Mutating a nanobody against an Actinomycetes beta-propeller protein

The target was a PQQ-binding-like beta-propeller repeat protein from Actinomycetes, possibly a single domain of it: MHGGAVHNGRGLLPGNAFVARRALPDGTAAWVFTADHNVTSLDVADGTVYAAFTSGTIVALNAATGAVRWSDRLQIGAVTTIALSLAASSPGRLVIGTIDGRILDCSVP

The starting nanobody, numbered sequentially along its chain, was: QVQLVESGGGLVQAGGSLRLSCAASGFTVSKIDMYWYRQAPGKEREWVAAIRAVGGKTEYADSVKGRFTISRDNAKNTVYLQMNSLKPEDTAVYYCYVDYFNDYWGQGTQVTVSA

Computed backbone of the complex, before any changes:
Amino acid sequence: MHGGAVHNGRGLLPGNAFVARRALPDGTAAWVFTADHNVTSLDVADGTVYAAFTSGTIVALNAATGAVRWSDRLQIGAVTTIALSLAASSPGRLVIGTIDGRILDCSVP
Amino acid sequence: QVQLVESGGGLVQAGGSLRLSCAASGFTVSKIDMYWYRQAPGKEREWVAAIRAVGGKTEYADSVKGRFTISRDNAKNTVYLQMNSLKPEDTAVYYCYVDYFNDYWGQGTQVTVSA
């Protein structure tokens, strides 16, 4: 029986943030995606995990495998901003609340 | 249109080298995890190597570690597989693969390693 939870965390070493999927009930990791910057927000829809980081990067991970299906920097003009919240509102759309106080409705692959 | 086109396959003697190329269009190779798979006659397709979008980390199947190197050239939007110290058991059709919200496979390129 396959089951799991998607969660994020921070390791003891600087820059060891992660997004992981773990099997229930034993907590064994199905996959781990590690990053140099902390996770700010996470949402899951249609088999994809969307994760945002303090670097301004957003990634879309295959929920089953952890493969990066897409990644980009969140920018307004030439300035990188940070997503504080994400919502996968409909297929191909993310609604993003940014650190500078905006709400963006973004298209993703 | 997402498209993956492999090239560089051929016939080589055991111990030899080949470099495979996967030219991508319809997406940016640096933004997506990229994979090589291979399929030998009568066998199931098996994973060979991956290069991660974030951080560029490379990963390999145990059977090819130390002999194969995956890399990418972002300016050419191309991923490579450098295959050294080739063995007859490396004989297969090699495929480039991405999960770009769907499975996309190239047409494959034949690699044949003679004893």

All structures and changes in binding described here were predicted by a computer model, and none was observed experimentally.

The first variant carried F101M, in the binder's CDR3 loop, where phenylalanine lay against target T48, A60, R69, W70 and P109. It came out level with the starting design in the prediction, so that design remained the parent. Methionine gave up A60, kept the other contacts and hydrogen-bonded to R69 through its backbone. A flexible hydrophobic chain could apparently stand in for the ring.

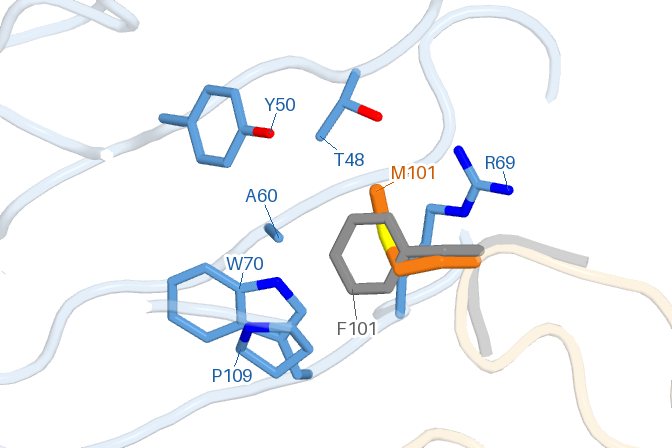
F101M near target T48, R69, W70 and P109, with the old side chain gray, the new one orange and target residues blue. Throughout, dashed lines are the polar contacts of just the one model drawn; the text counts only contacts that most of the models share.

I32S changed a CDR1 isoleucine that rested on target R69. This variant was more likely to bind, by the model, and became the parent. Serine formed a hydrogen bond to the backbone of R69, although binder F101 lost touch with target T48. An exposed strand backbone offers polar partners, which probably suited a small hydroxyl better than a hydrocarbon.

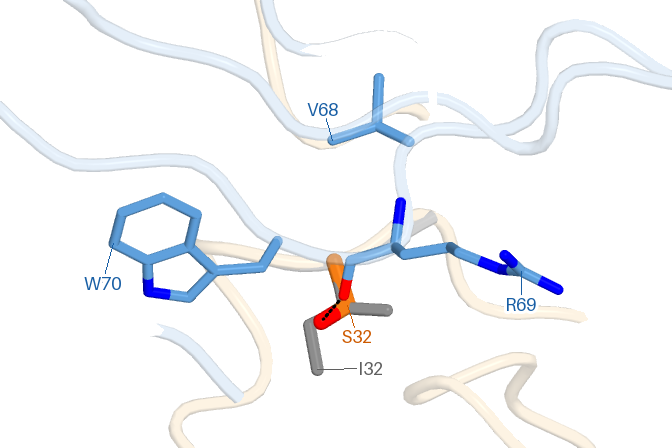
I32S beside target V68, R69 and W70.

Y100R replaced a CDR3 tyrosine that packed against target W70 and P109. The prediction put it far behind the parent, and the model could not place it reliably on the target. Tryptophan and proline both pair well with aromatic rings, so losing the ring may have been costly, as may adding positive charge near target R69.

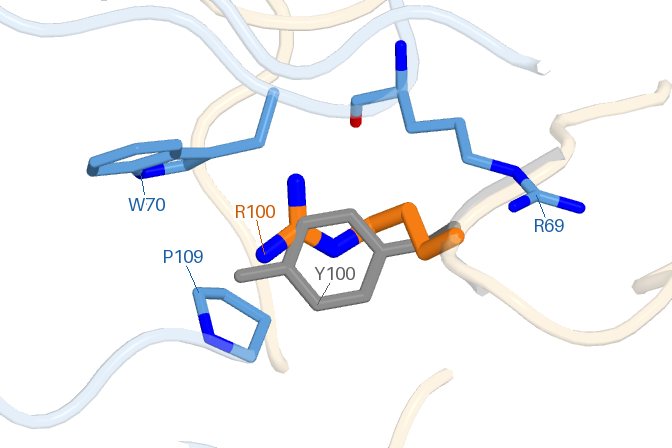
Y100R laid onto the parent's pose, with target R69, W70 and P109.

D33I/D99E altered two binder aspartates. D33, in CDR1, touched target V68 and hydrogen-bonded to its backbone through both main chain and side chain. D99, in CDR3, hydrogen-bonded to target N62 and lay against R69 in a salt bridge. The pair was far less likely to bind, by the model, and had no dependable pose. Isoleucine cannot make side-chain hydrogen bonds and glutamate moves the charge outward, so either could have been responsible.

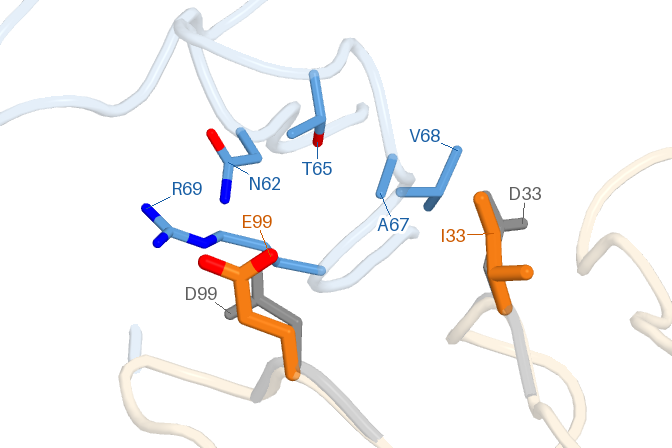
D33I/D99E laid onto the parent's pose, with target N62, V68 and R69.

Y35F/F101M combined a change at a CDR1 tyrosine that only grazed target A67 with another at the phenylalanine contacting target A60, R69, W70 and P109. It came out ahead in the prediction, and both mutations were carried forward. Binder F35 and D33 now packed on A67, while M101 traded A60 for T48. Closer nonpolar packing may have helped, but neither mutation was tried alone on this parent, so the credit could not be divided.

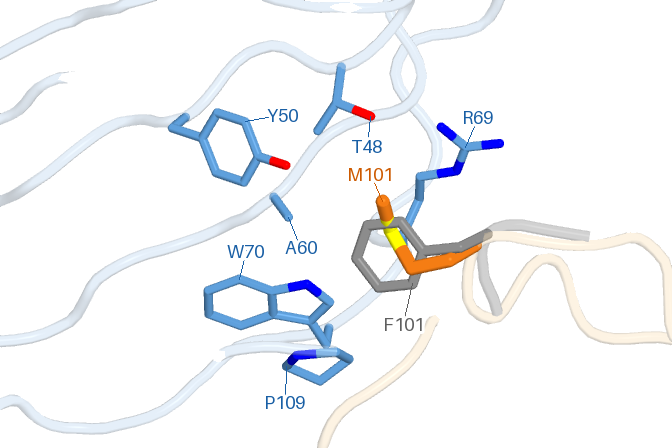
The F101M half of the pair, with target T48, A60, R69, W70 and P109.

D99V changed only the aspartate that engaged target N62 and R69. By the model, binding became far less likely, and no convincing complex emerged. Valine offers neither a charge nor a side-chain hydrogen bond, which suggested that these polar links were central to the interface.

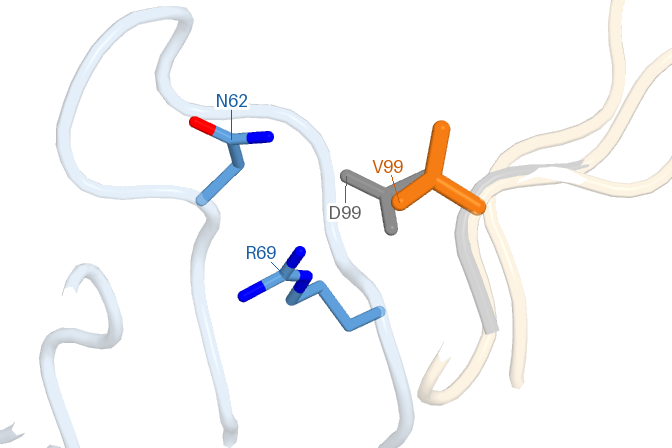
D99V laid onto the parent's pose, with target N62 and R69.

F35Q put a polar amide in place of the binder ring resting on target A67. The prediction hardly distinguished it from the parent, and F35 stayed. Glutamine only brushed A67, so close packing at this spot seemed dispensable. That was another reason not to credit the earlier gain to the F35 contact alone.

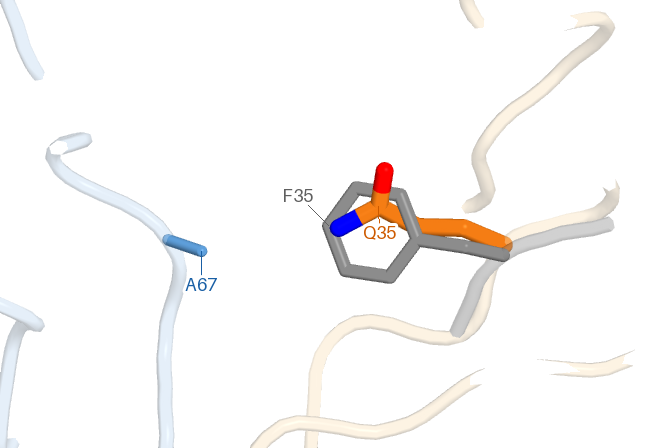
F35Q beside target A67.

S32G removed the binder side chain that hydrogen-bonded to the backbone of target R69. This variant fell behind in the prediction. Glycine made only faint contact with target V68 and R69, and the hydrogen bond was gone. The hydroxyl probably contributed in its own right, though glycine may also have loosened the loop.

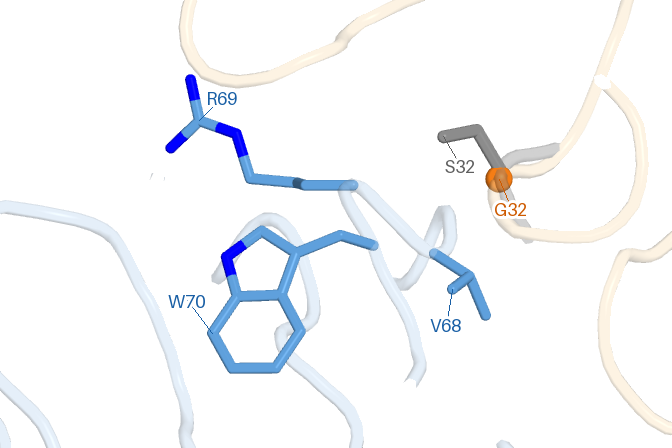
S32G with target V68, R69 and W70.

D33E/D99S revisited binder D33, which touched target A67 and bonded to V68, and binder D99, the partner of target N62 and R69. It came out far behind in the prediction, with its position on the target uncertain. Glutamate kept the charge at 33 but lengthened the reach, while serine gave up the charge at 99. The loss at 99 might have been enough, given D99V, so little could be concluded about position 33.

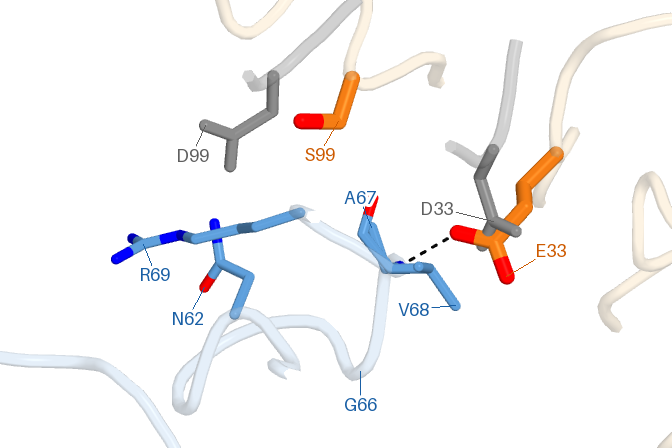
D33E/D99S with target N62, A67, V68 and R69.

K31R exchanged one positive residue for another in CDR1. The lysine's backbone hydrogen-bonded to target S71, including its main chain, and its side chain formed a salt bridge with target D72. The model made this variant less likely to bind. Arginine kept the salt bridge and the main-chain pairing but lost the other link to S71, perhaps because its bulkier tip shifted the backbone.

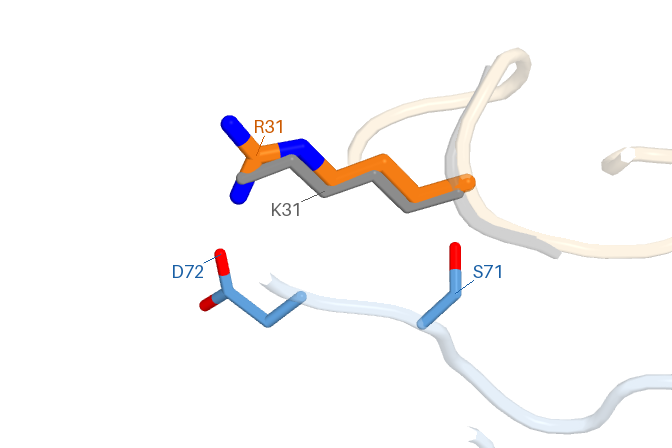
K31R with target S71 and D72.

S32H introduced a ring where the binder's serine bonded to the backbone of target R69. In the prediction it trailed the parent by a wide margin and lacked a trustworthy pose. Histidine can form hydrogen bonds, but its rigid ring probably fitted poorly so close to the strand, even though isoleucine had been accommodated.

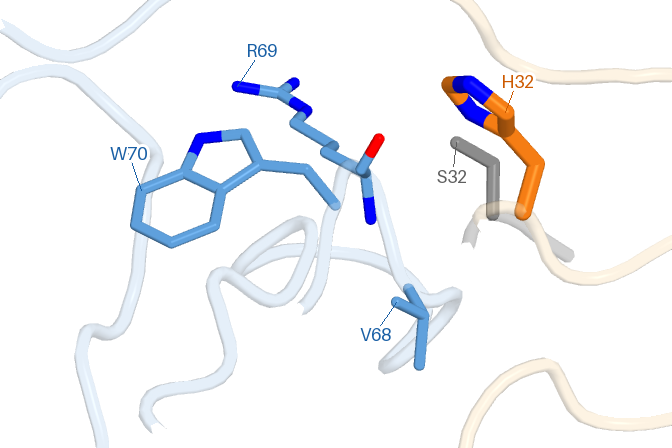
S32H laid onto the parent's pose, with target V68, R69 and W70.

V54I enlarged a CDR2 valine that sat against target F33. Binding was more likely, by the model, and this variant became the parent. Isoleucine kept the F33 contact and also reached target V59. Its extra carbon presumably covered more of this hydrophobic patch while preserving valine's branched shape.

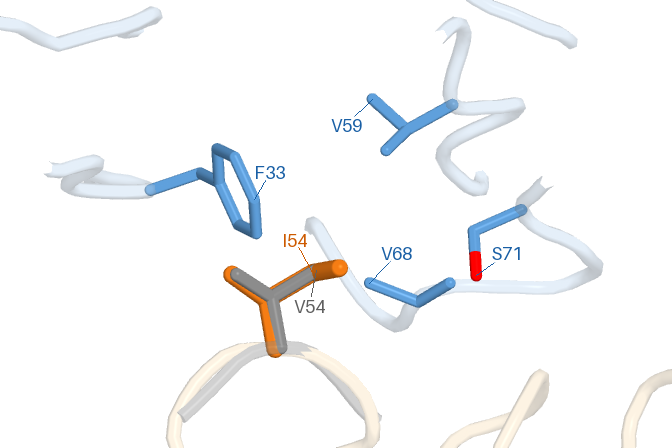
V54I with target F33, V59, V68 and S71.

S32D/D33N changed neighboring binder residues, the serine bonded to target R69 and the aspartate held against target A67 and V68. The variant landed far behind in the prediction, and the model settled on no clear arrangement. In effect, the negative charge moved one position along the loop. Aspartate at 32 could not donate a hydrogen bond as serine can, and asparagine at 33 would be a weaker acceptor, but their effects were not separated.

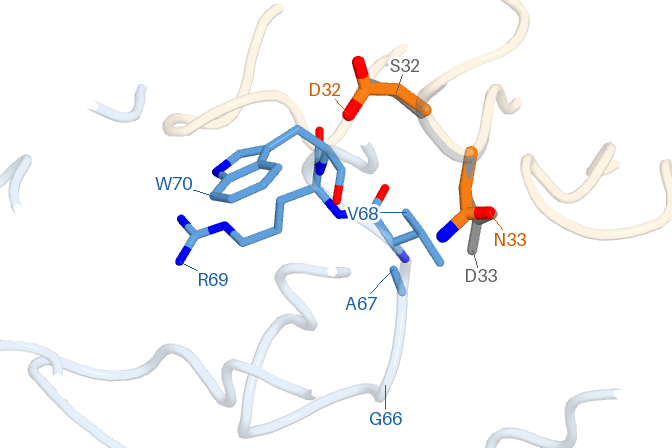
S32D/D33N laid onto the parent's pose, with target A67, V68 and R69.

Y100F/M101F altered the CDR3 tyrosine on target W70 and P109 and the methionine on target T48, R69, W70 and P109. It was less likely to bind than the parent, by the model. F100 kept the tyrosine's contacts, and F101 touched A60 in place of T48. Either the missing hydroxyl or the changed packing could have mattered, and the contacts did not clearly explain the drop.

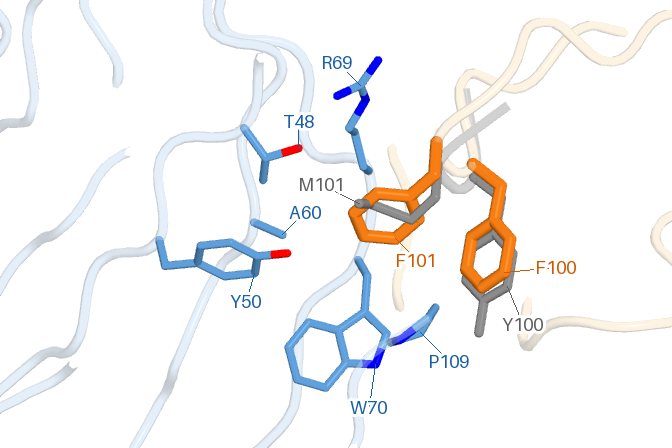
Y100F/M101F with target T48, A60, R69, W70 and P109.

S32A/Y100T replaced the binder serine bonded to target R69 and the tyrosine lying on target W70 and P109. The prediction left it far behind. Alanine scarcely met target V68 and R69, threonine gave up the ring's packing, and binder M101 lost target T48. T100 did hydrogen-bond to the R69 backbone, but this apparently could not offset the combined losses.

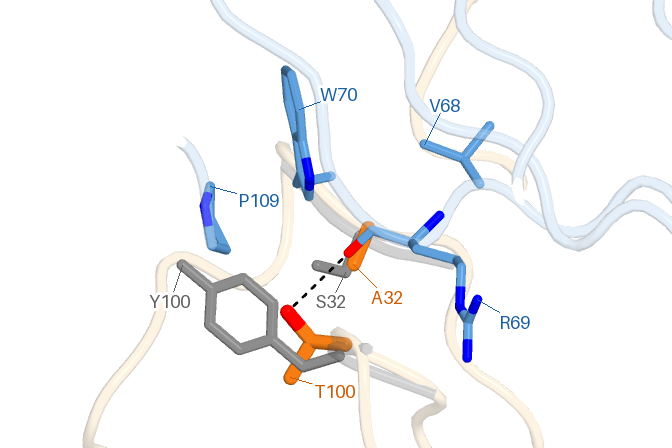
S32A/Y100T with target V68, R69, W70 and P109.

R52V shortened a CDR2 arginine that hydrogen-bonded to the backbone of target G66. The model judged it far less likely to bind and could not position it with confidence. Valine has neither the reach nor the donor groups for that bond, so arginine may have been anchoring the binder to this target loop.

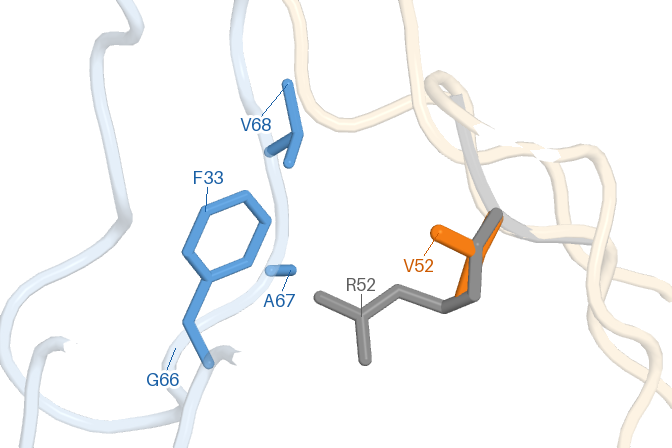
R52V laid onto the parent's pose, with target F33, G66, A67 and V68.

D33F/I54S changed the binder aspartate against target A67 and V68 and the isoleucine against target F33 and V59. It came out far behind in the prediction, without a reliable pose. A bulky ring at a backbone-bonding site and a small polar group on a hydrophobic patch were both plausible causes.

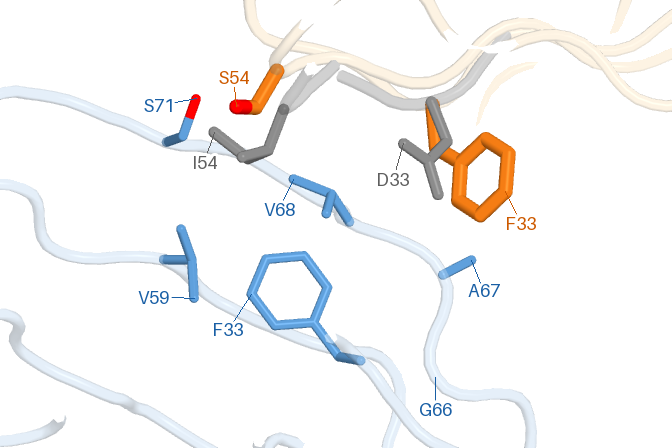
D33F/I54S laid onto the parent's pose, with target F33, V59, A67 and V68.

The best design overall carried I32S/Y35F/V54I/F101M. By the model it was far more likely to bind than the starting nanobody, although its predicted interface was only moderately certain.

Its sequence was: QVQLVESGGGLVQAGGSLRLSCAASGFTVSKSDMFWYRQAPGKEREWVAAIRAIGGKTEYADSVKGRFTISRDNAKNTVYLQMNSLKPEDTAVYYCYVDYMNDYWGQGTQVTVSA

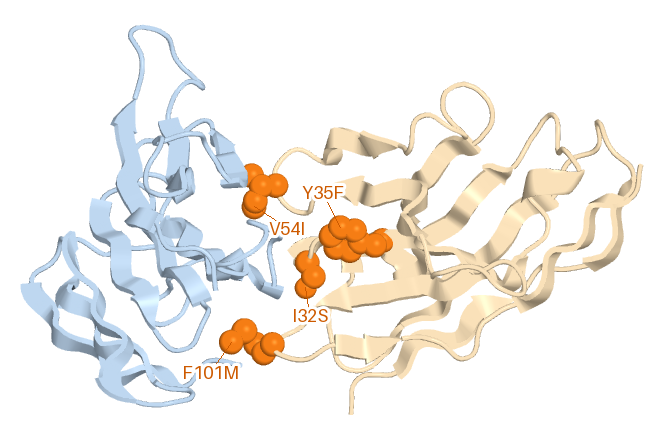
The final complex, with the target pale blue, the binder pale orange and side chains that differ from the start as orange spheres.

The predictions favored a binder whose CDR1 followed the target backbone from V68 to S71. That meant lysine at binder position 31, paired with target S71 and D72, a small hydroxyl at 32 for the R69 backbone, and aspartate at 33 for V68, although 33 was never mutated alone. They also favored arginine at binder 52 for target G66 and aspartate at 99 for target N62 and R69.

Around these polar links, the model preferred hydrophobic packing: isoleucine at binder 54 on target F33 and V59, tyrosine at 100 on W70 and P109, and methionine beside it at 101, where phenylalanine did about as well in the starting design. Position 35 accepted either phenylalanine or glutamine. The changes to avoid, by these predictions, were glycine or histidine at 32, arginine at 31 or 100, and loss of the polar side chains at 52 and 99.